# Mutations at the interface between a minibinder and a gammaproteobacterial toxin

The target is a toxin from Gammaproteobacteria, possibly a single domain of the full protein.

Target sequence: MSGGELSLILSPQAEDDFADILQYTLESWGENQVYIYRTVLDKALRTIQQNPEIGHRKKKISSEHRCFPAGKHIIIYRIVPNAILVSRILHERMDYDRNF

Starting binder sequence: MIIPITLDGYIRVLIKFYSLRRRGRGRAARKLVRPLRRVFRLYVRVRRLARRGNGSPELRRKVKRLEKSFDRLYRRALKKVDRRRRRRRRRRR

Folding the sequences together gives this model.
Amino acid sequence: MSGGELSLILSPQAEDDFADILQYTLESWGENQVYIYRTVLDKALRTIQQNPEIGHRKKKISSEHRCFPAGKHIIIYRIVPNAILVSRILHERMDYDRNF
Amino acid sequence: MIIPITLDGYIRVLIKFYSLRRRGRGRAARKLVRPLRRVFRLYVRVRRLARRGNGSPELRRKVKRLEKSFDRLYRRALKKVDRRRRRRRRRRR
Repeated sequence: MSGGELSLILSPQAEDDFADILQYTLESWGENQVYIYRTVLDKALRTIQQNPEIGHRKKKISSEHRCFPAGKHIIIYRIVPNAILVSRILHERMDYDRNF
Repeated sequence: MIIPITLDGYIRVLIKFYSLRRRGRGRAARKLVRPLRRVFRLYVRVRRLARRGNGSPELRRKVKRLEKSFDRLYRRALKKVDRRRRRRRRRRR
């Protein structure tokens, strides 16, 4: 299908977002939901890696950033020559202007 | 695996911690999960330095060293907690 895949790299902020989401999930619904939601986030990141152009562009954020849904969250990323850079993983109801 | 090893390790420790806390919040439960406290403290330090170190080669090297230490620490802590849980179950029998 596709040739080599680009490396997918979480920014420090995106790593914190990922960890915070799962800690909230754990505190709210318990460990079984953490396994499920971890899978949702992992699948979305893998989908982006396999098809980097799948995310929808949002001019409000920047011309380079794309958004792709993962459960109740949006993965915000951009494509650079040798990698996919994940900037944030924000709740779907967040105001993107205030968080960028 | 698509996420960084340190994040994956932290998530494993977090899940284990809450799984054990579900059985109780008293003194015995806190003693059982005690080895995980160092893991949580190290993770916080690694993340704090990682956010600061993006522009500094020296800080980036320090972060890499701490990430390797974190990988060793969390694996060791999980093993220790599992041994403590098994020993406490045997004494109750």

Every structure and every outcome described here was computed; none was measured in an assay.

1. The first candidate carried isoleucine in place of Leu14, asparagine in place of Arg22 and asparagine in place of Arg47. Together these mutations seemed, in the predictions, to diminish affinity severely, so the starting design remained the running best. In that design Leu14, on the first helix, lay against target Gln23 and Leu26. Arg22, in the following loop, formed a salt bridge with target Glu31, and Arg47, on the second helix, paired with target Glu15 and Asp16 and hydrogen-bonded to the backbone of Pro12. The candidate had no dependable modelled pose. A likely reason is that neutral asparagine cannot replace the charge pairing of either arginine.

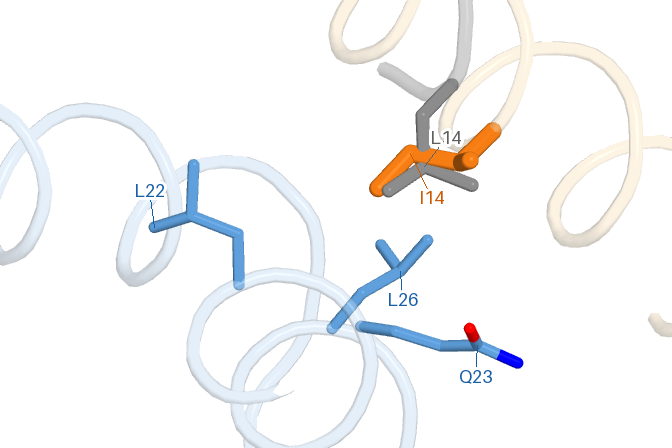
Isoleucine in place of Leu14, with the old side chain in gray, the new one in orange and target residues Leu22, Gln23 and Leu26 in blue. The close-ups each come from a single predicted structure, whose polar contacts are dashed; some don't hold up in repeat predictions, and the text doesn't count them.

2. The next candidate had glutamine in place of Arg47, proline in place of Asn54 and valine in place of Leu78. With these mutations, the binder was predicted to grip the target much worse, and none was kept. Arg47 again gave up its salt bridges to target Glu15 and Asp16. Asn54, in a loop, and Leu78, on the third helix, had no steady contact with the target to lose. The new complex could not be placed reliably. Glutamine is polar but uncharged, which probably suits this acidic patch less well than arginine.

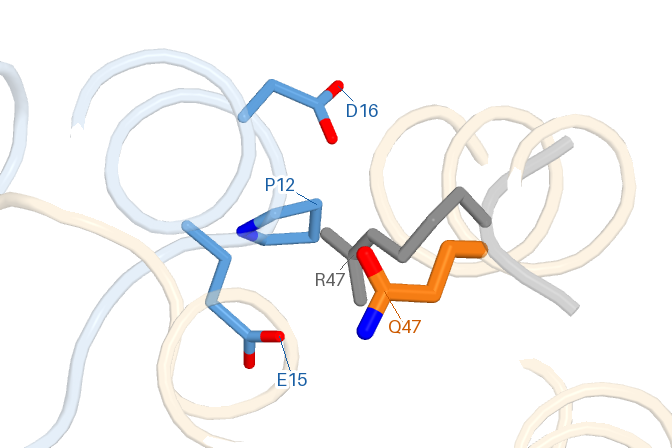
Glutamine in place of Arg47, laid onto the earlier design's pose beside target residues Pro12, Glu15 and Asp16.

3. This candidate combined leucine in place of Ile11, glutamine in place of Ser19 and phenylalanine in place of Arg48. Measured against the running best, the set was predicted to outperform it, and all three mutations were carried forward. On the first helix, residue 11 moved from target Phe18 and Leu22 to Leu22 and Val34, while Gln19 gained a hydrogen bond to target Glu31, which Ser19 had only grazed. On the second helix, Phe48 covered target Pro12, where Arg48 had made no steady contact. The pose also shifted: Arg30 now paired with target Glu27, and Arg37 hydrogen-bonded to the backbone of Asp16, while Ile2 left Leu8, Leu45 and Arg46. The added nonpolar and polar contacts plausibly outweighed that loss.

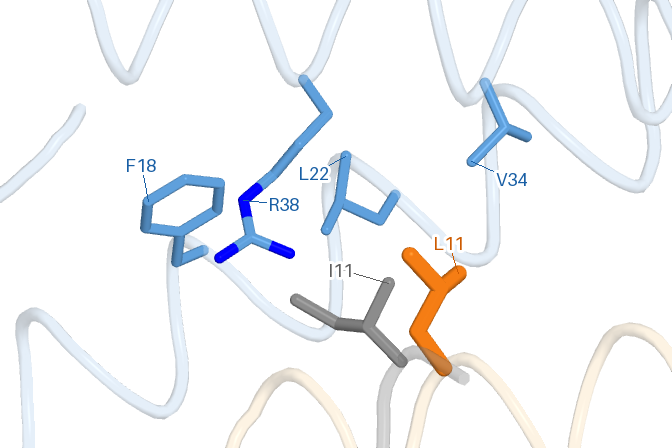
Leucine in place of Ile11, shown with target residues Phe18, Leu22, Val34 and Arg38.

4. Here tyrosine stood in place of Leu11, leucine in place of Tyr18 and glutamate in place of Arg30. The modelled interaction lost a great deal of strength against the running best, which was left unchanged. Leu11 had rested on target Leu22 and Val34. Tyr18, further along the same helix, had touched target Leu26 and Glu27 and hydrogen-bonded to Glu27, the residue that Arg30 also engaged from the second helix. No trustworthy pose emerged for the candidate. Glutamate at position 30 would place a negative charge near another one, so repulsion may have contributed.

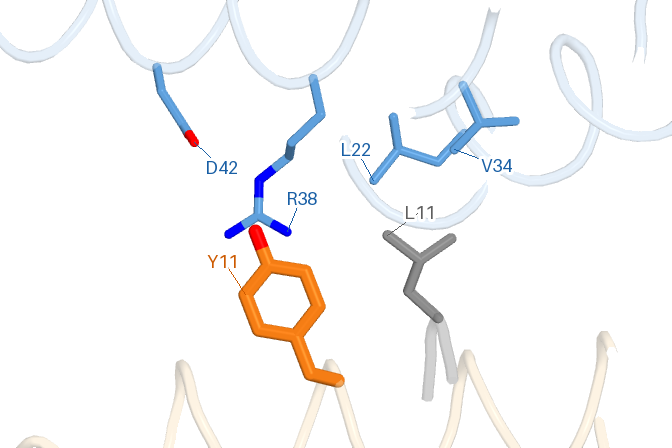
Tyrosine in place of Leu11, laid onto the earlier design's pose with target residues Leu22, Val34, Arg38 and Asp42.

5. The mutations were arginine in place of Tyr10, alanine in place of Tyr18 and leucine in place of Phe40. Adding them to the binder was expected to make binding far weaker, and they were set aside. Tyr10, on the first helix, had contacted target Ala19 and hydrogen-bonded to Gln23; Arg10 found no steady partner. Ala18 kept target Leu26 but lost Glu27. On the second helix, Leu40 still met Ala19 and added Gln23. The pose shifted, and although Arg21 now paired with target Glu27, Leu7 lost Phe18 and Ala19. The loss of two tyrosines, each with both a ring and a polar group, may explain much of the decline.

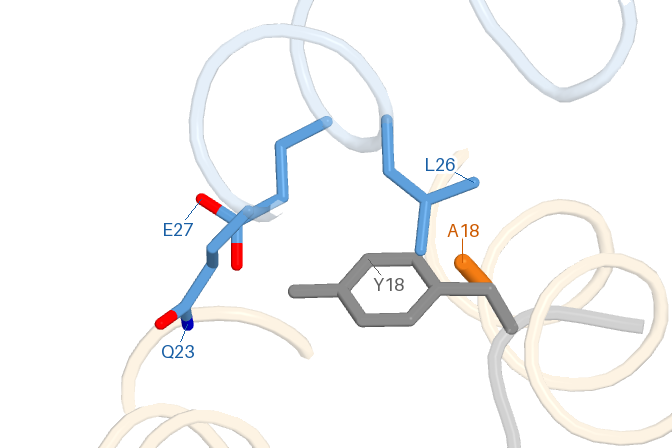
Alanine in place of Tyr18, near target residues Gln23, Leu26 and Glu27.

6. This candidate had glycine in place of Arg45 and lysine in place of Arg47, both on the second helix. Relative to the running best, the pair was predicted to disfavor complex formation strongly, so both arginines stayed. Arg45 had lain along target Pro12, and Arg47 had formed a salt bridge with target Glu15; neither replacement held a steady contact. New contacts from Ile3 to target Phe18, Pro4 to Glu15 and Phe48 to Ile9 evidently did not compensate. Glycine has no side chain to offer, and lysine, though positively charged, did not recover the pairing in the model.

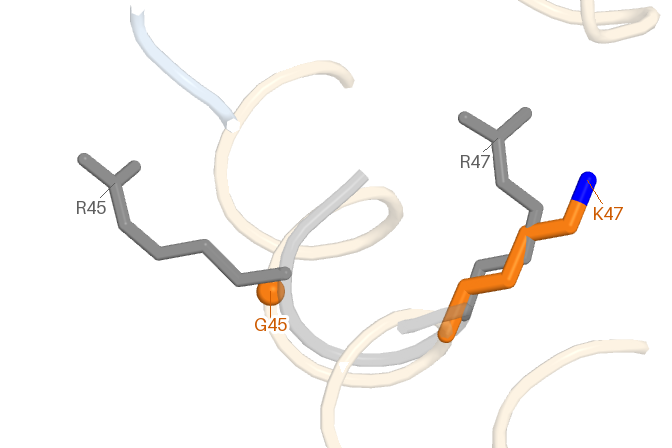
Glycine in place of Arg45 and lysine in place of Arg47, with the old binder laid onto the new pose and no target residue close enough to be drawn.

7. Tryptophan took the place of Ile15, arginine the place of Tyr18 and leucine the place of Phe48. The set seemed, by prediction, to diminish affinity greatly, and the running best stood. Ile15 had nestled on the first helix against target Leu26, Glu31 and Tyr35, with Tyr18 close by on Leu26 and Glu27. Phe48, on the second helix, had covered target Pro12. The model gave no reliable arrangement for the new side chains. Tryptophan is much larger than isoleucine, so crowding is one possible cause, though the effects of the three mutations cannot be separated.

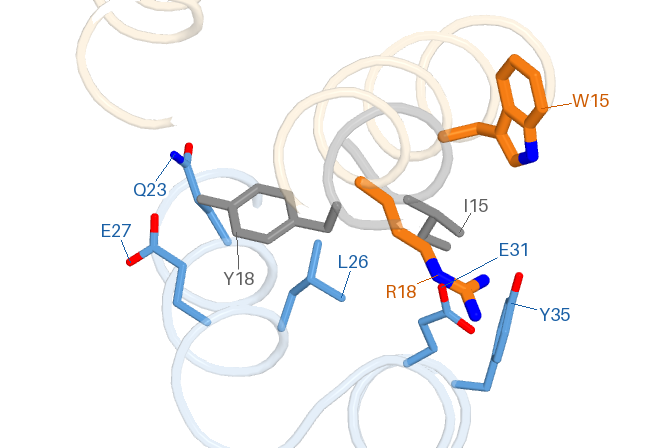
Arginine in place of Tyr18 and tryptophan in place of Ile15, laid onto the earlier design's pose with target residues Gln23, Leu26, Glu27, Glu31 and Tyr35.

8. The candidate carried isoleucine in place of Leu7 and lysine in place of Arg21. With these mutations, the binder was predicted to grip the target better, and both joined the running best. Residue 7 sits near the start of the first helix. Leucine there had contacted target Phe18 and Ala19; isoleucine kept both and added Glu15. Residue 21, in the loop after that helix, had no steady target contact before or after. The branched isoleucine may simply fit this shallow nonpolar surface more fully, although the lysine was not tested apart from it.

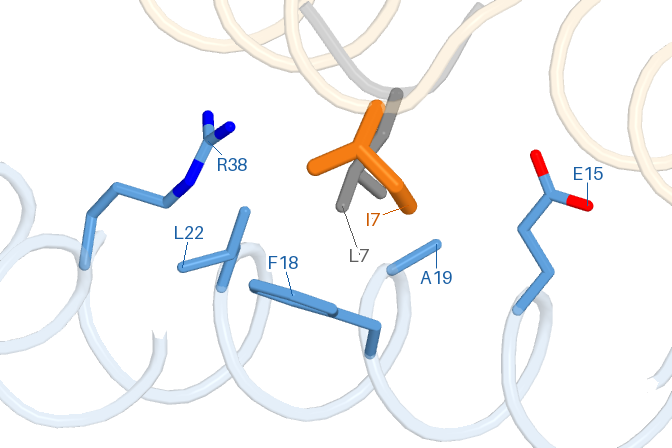
Isoleucine in place of Leu7, with target residues Glu15, Phe18, Ala19, Leu22 and Arg38.

9. Glutamate replaced Asp8 and leucine replaced Phe40. Set against the running best, this pair was predicted to underperform it by a wide margin, and neither mutation was retained. Glu8, on the first helix, preserved the salt bridge to target Arg38. On the second helix, Phe40 had covered target Glu15 and Ala19, whereas Leu40 only skimmed Ala19. The pose shifted, costing Tyr18 its hydrogen bond and Arg30 its salt bridge, both to target Glu27, while Ile3 and Pro4 picked up new contacts. Leucine lacks the broad aromatic face of phenylalanine, which may have loosened this region.

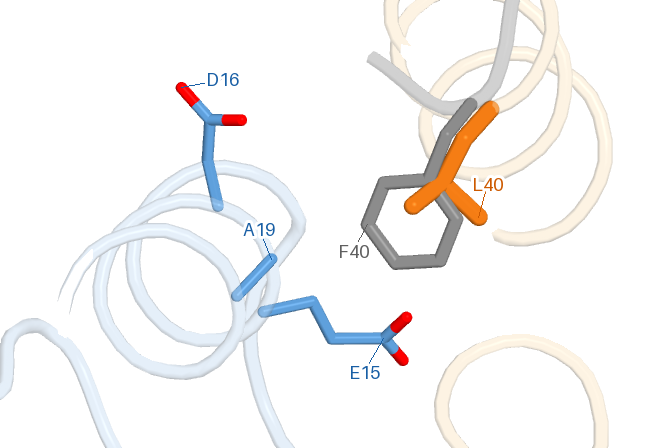
Leucine in place of Phe40, close to target residues Glu15, Asp16 and Ala19.

10. This candidate combined phenylalanine in place of Tyr10, tyrosine in place of Arg37 and lysine in place of Arg41. Its modelled interaction lost much of the strength of the running best, which did not change. Phe10 stayed on target Ala19 but lost the hydrogen bond to Gln23. On the second helix, Arg37 had formed salt bridges with target Asp16 and Asp20 and a hydrogen bond to the backbone of Asp16, and Arg41 had also paired with Asp16. Neither Tyr37 nor Lys41 held a steady contact. The lost charge pairing with the two aspartates is a probable contributor.

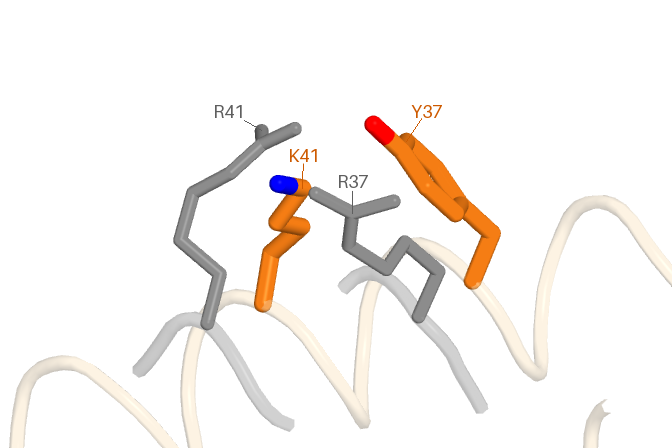
Tyrosine in place of Arg37 and lysine in place of Arg41, with the old binder laid onto the new pose and no target residue close enough to be drawn.

11. Alanine stood in place of Lys21 and tyrosine in place of Phe48. Adding the two was expected to make binding much weaker, and the running best kept its lysine and phenylalanine. Residue 21 touched nothing on the target in either form. Tyr48, on the second helix, exchanged target Pro12 for Leu10, Phe18 and Leu45 and gained a hydrogen bond to Asp42. The pose moved with it, however, and Ile7 lost Glu15, Phe18 and Ala19. The local gains at position 48 do not explain the result; the displaced first helix may matter more.

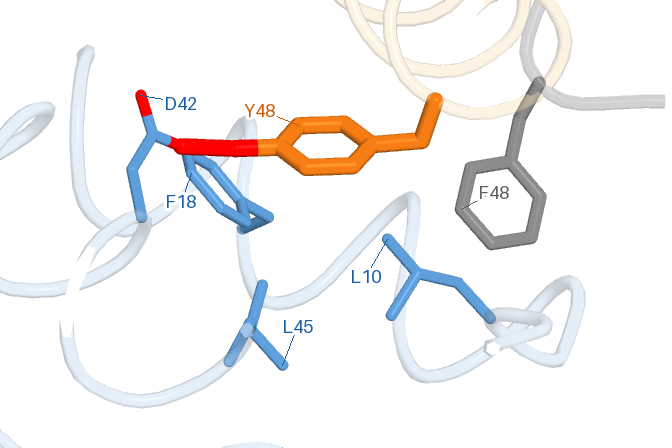
Tyrosine in place of Phe48, with the old binder laid onto the new pose and target residues Leu10, Phe18, Asp42 and Leu45.

12. The mutations were aspartate in place of Ile7, glutamate in place of Asp8 and serine in place of Val33. Relative to the running best, they were predicted to disfavor complex formation severely, and all were dropped. Ile7 had rested on target Glu15, Phe18 and Ala19, beside the salt bridge from Asp8 to target Arg38. Val33, on the second helix, had made only marginal contact with Gln23. The candidate settled into no credible pose. Aspartate at position 7 would bring a negative charge to a largely nonpolar site that also borders Glu15, a doubtful match on both counts.

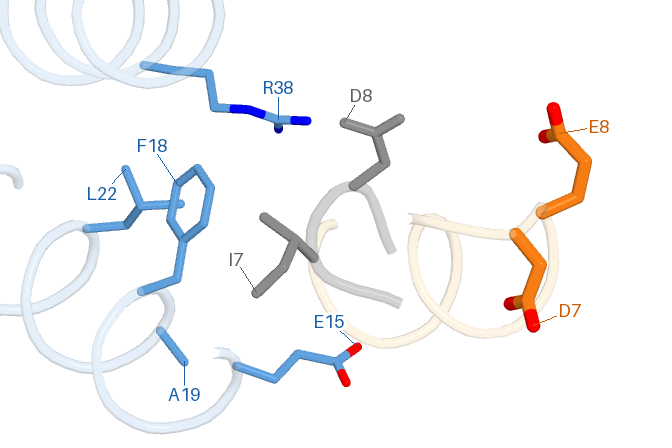
Aspartate in place of Ile7 and glutamate in place of Asp8, laid onto the earlier design's pose with target residues Glu15, Phe18, Ala19, Leu22 and Arg38.

13. Phenylalanine replaced Tyr10, valine replaced Ile15 and alanine replaced Val44. In the predictions the set seemed to diminish affinity markedly, so the earlier residues stayed. Phe10 kept target Ala19 but not the hydrogen bond to Gln23. Val15 still met target Glu31 and Tyr35, and Ala44, on the second helix, still met Pro12 and Glu15. Ile7 lost Glu15, while Leu11, Arg37 and Phe48 each gained a contact. The listed contacts account for only part of so large a drop; smaller side chains at positions 15 and 44 may fill the interface less well.

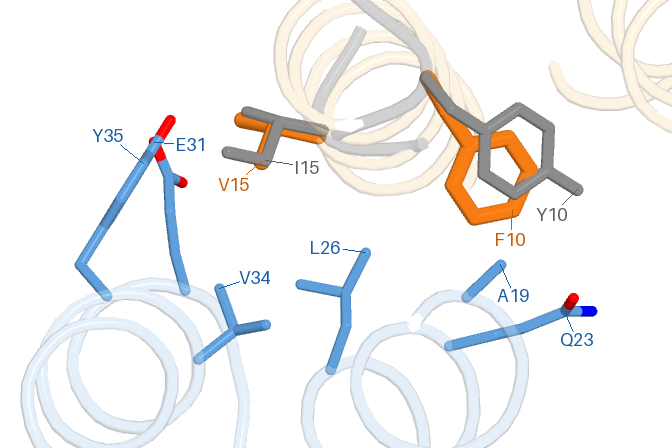
Valine in place of Ile15 and phenylalanine in place of Tyr10, with target residues Ala19, Gln23, Leu26, Glu31, Val34 and Tyr35.

14. Here valine stood in place of Tyr10, lysine in place of Arg30 and lysine in place of Arg37. With these mutations, the binder was modelled as gripping the target far worse, and none was adopted. Val10 merely brushed target Ala19 and lost Gln23. Lys30 no longer reached target Glu27, and Tyr18 lost its hydrogen bond to the same residue. Lys37 kept the salt bridge to target Asp20 and gained a hydrogen bond to Gln23, but gave up Asp16. Positive charge alone was apparently not enough: lysine did not reproduce arginine's full set of contacts.

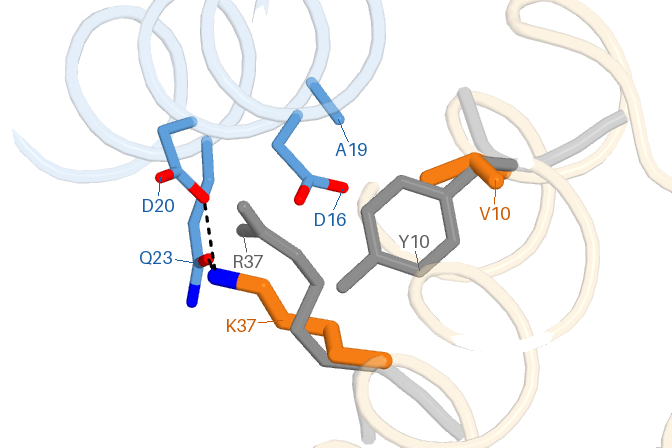
Lysine in place of Arg37 and valine in place of Tyr10, near target residues Asp16, Ala19, Asp20 and Gln23.

15. The candidate had glutamate in place of Gln19 and phenylalanine in place of Arg37. Judged against the running best, it was predicted to underperform heavily, and both mutations were discarded. Gln19, at the end of the first helix, had by this stage only light contact with target Glu31. Arg37 had bridged target Asp16 and Asp20 and lain against Ala19. No firm pose was found for the replacements. Both mutations made the charge match poorer, one adding a negative charge near Glu31 and the other removing a positive charge beside two aspartates.

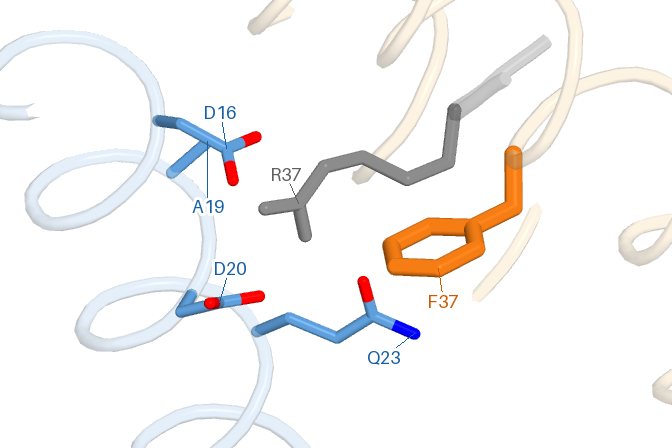
Phenylalanine in place of Arg37, laid onto the earlier design's pose with target residues Asp16, Ala19, Asp20 and Gln23.

16. Alanine took the place of Leu11 and histidine the place of Arg37. The modelled interaction was much weaker than that of the running best, which remained as it was. Leu11 had filled the space beside target Leu22 and Val34, and Arg37 had held target Asp16 and Asp20 from the second helix. The prediction offered no settled pose. Alanine supplies far less nonpolar surface than leucine, and histidine is shorter than arginine and often uncharged, so both sites probably lost something.

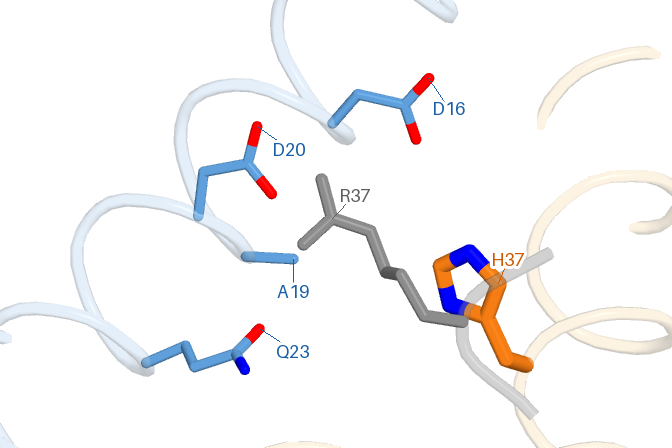
Histidine in place of Arg37, with target residues Asp16, Ala19, Asp20 and Gln23.

17. The mutations were phenylalanine in place of Leu11 and leucine in place of Phe40. Adding them was expected to make binding far weaker, and the original pair was kept. Leu11 had met target Leu22 and Val34 from the first helix, while Phe40 had covered target Glu15 and Ala19 from the second. The candidate's pose was too uncertain to show what replaced those contacts. Neither mutation altered charge, so a poorer fit in size and shape is the likelier reading.

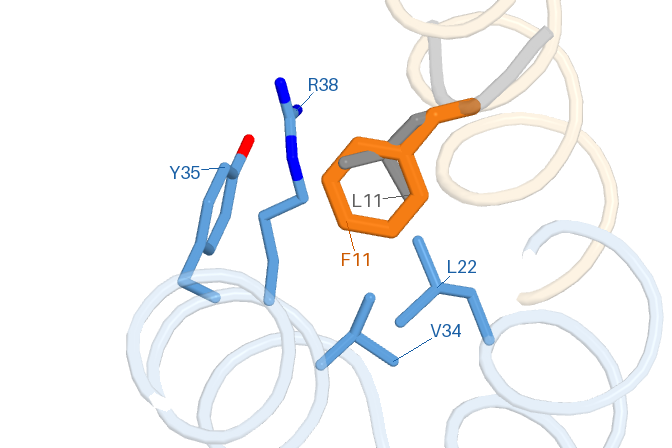
Phenylalanine in place of Leu11, beside target residues Leu22, Val34, Tyr35 and Arg38.

18. Aspartate replaced Thr6 and valine replaced Ile15. Relative to the running best, the two were predicted to disfavor complex formation strongly, and neither was carried on. Residue 6, in the loop before the first helix, made slight contact with target Glu15 in both forms. Val15 kept target Glu31 but lost Tyr35, which Leu11 now reached instead. These modest changes do not fully explain the size of the drop, though an aspartate facing Glu15 may be unfavorable because both carry negative charge.

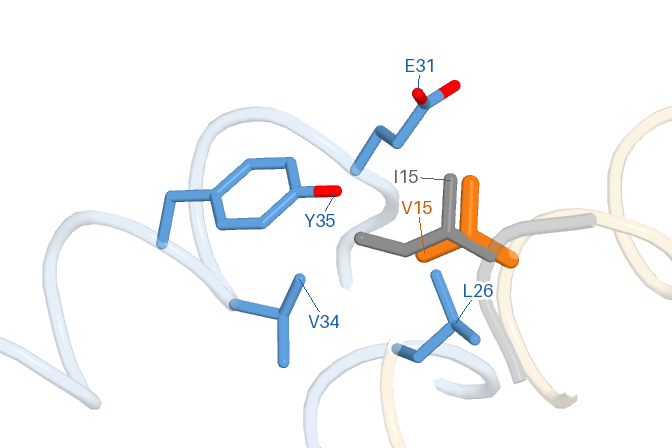
Valine in place of Ile15, with target residues Leu26, Glu31, Val34 and Tyr35.

19. This candidate carried phenylalanine in place of Tyr10, alanine in place of Val44 and alanine in place of Arg47. The set seemed, by prediction, to diminish affinity sharply, and the running best was unchanged. Tyr10 had joined target Ala19 and Gln23, Val44 had lain on Pro12 and Glu15, and Arg47 had formed a salt bridge with Glu15. No pose could be trusted for the new side chains. Alanine at position 47 has neither the charge nor the length to replace that salt bridge, a plausible part of the loss.

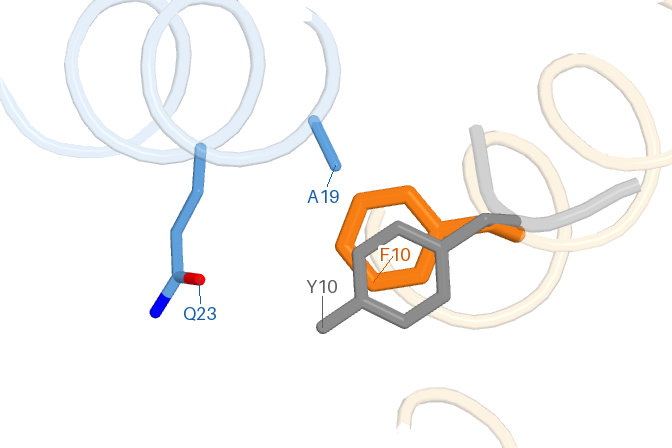
Phenylalanine in place of Tyr10, near target residues Ala19 and Gln23.

The overall best was the candidate of the eighth paragraph, predicted to bind far better than the starting design. It differs from that design by Ile7, Leu11, Gln19, Lys21 and Phe48.

Final binder sequence: MIIPITIDGYLRVLIKFYQLKRRGRGRAARKLVRPLRRVFRLYVRVRFLARRGNGSPELRRKVKRLEKSFDRLYRRALKKVDRRRRRRRRRRR

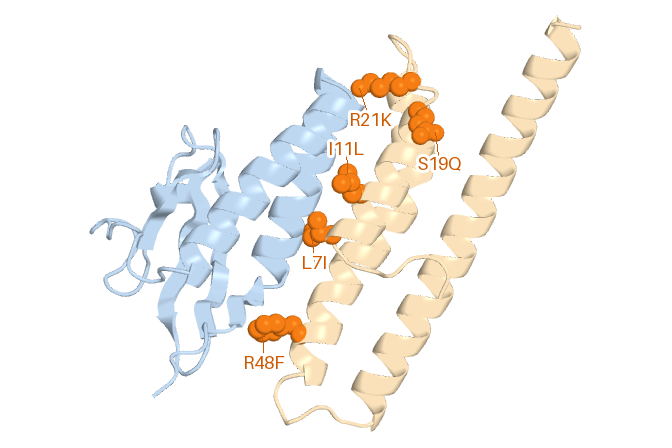
The whole final complex, with the target in pale blue, the binder in pale orange and the side chains that differ from the start as orange spheres.

**What this target wants from a binder**

The predictions favor two helices that match a target surface both greasy and acidic. On the first, positions 7, 11, 14 and 15 call for medium-sized nonpolar side chains against target Phe18, Ala19, Leu22, Val34 and Tyr35. Isoleucine at 7 and leucine at 11 came with the predicted gains; aspartate at 7, and alanine or aromatic residues at 11, came with losses. Tyrosine looks best at 10 and 18, where a ring and a polar group serve together, and aspartate at 8 pairs with target Arg38.

On the second helix, arginine is favored at 30, 37, 41 and 47, facing target Asp16, Asp20, Glu15 and Glu27. Lysine appeared at each of these positions only in candidates that fared much worse. Phenylalanine suits 40 and 48, the latter over target Pro12, and valine is the better-supported choice at 44.

The predictions advise against negative charge near the target's acidic residues, neutral replacements for the pairing arginines, and trimming or overfilling the nonpolar sites. Because every candidate combined mutations, these are preferences drawn from sets, not proven effects of single residues.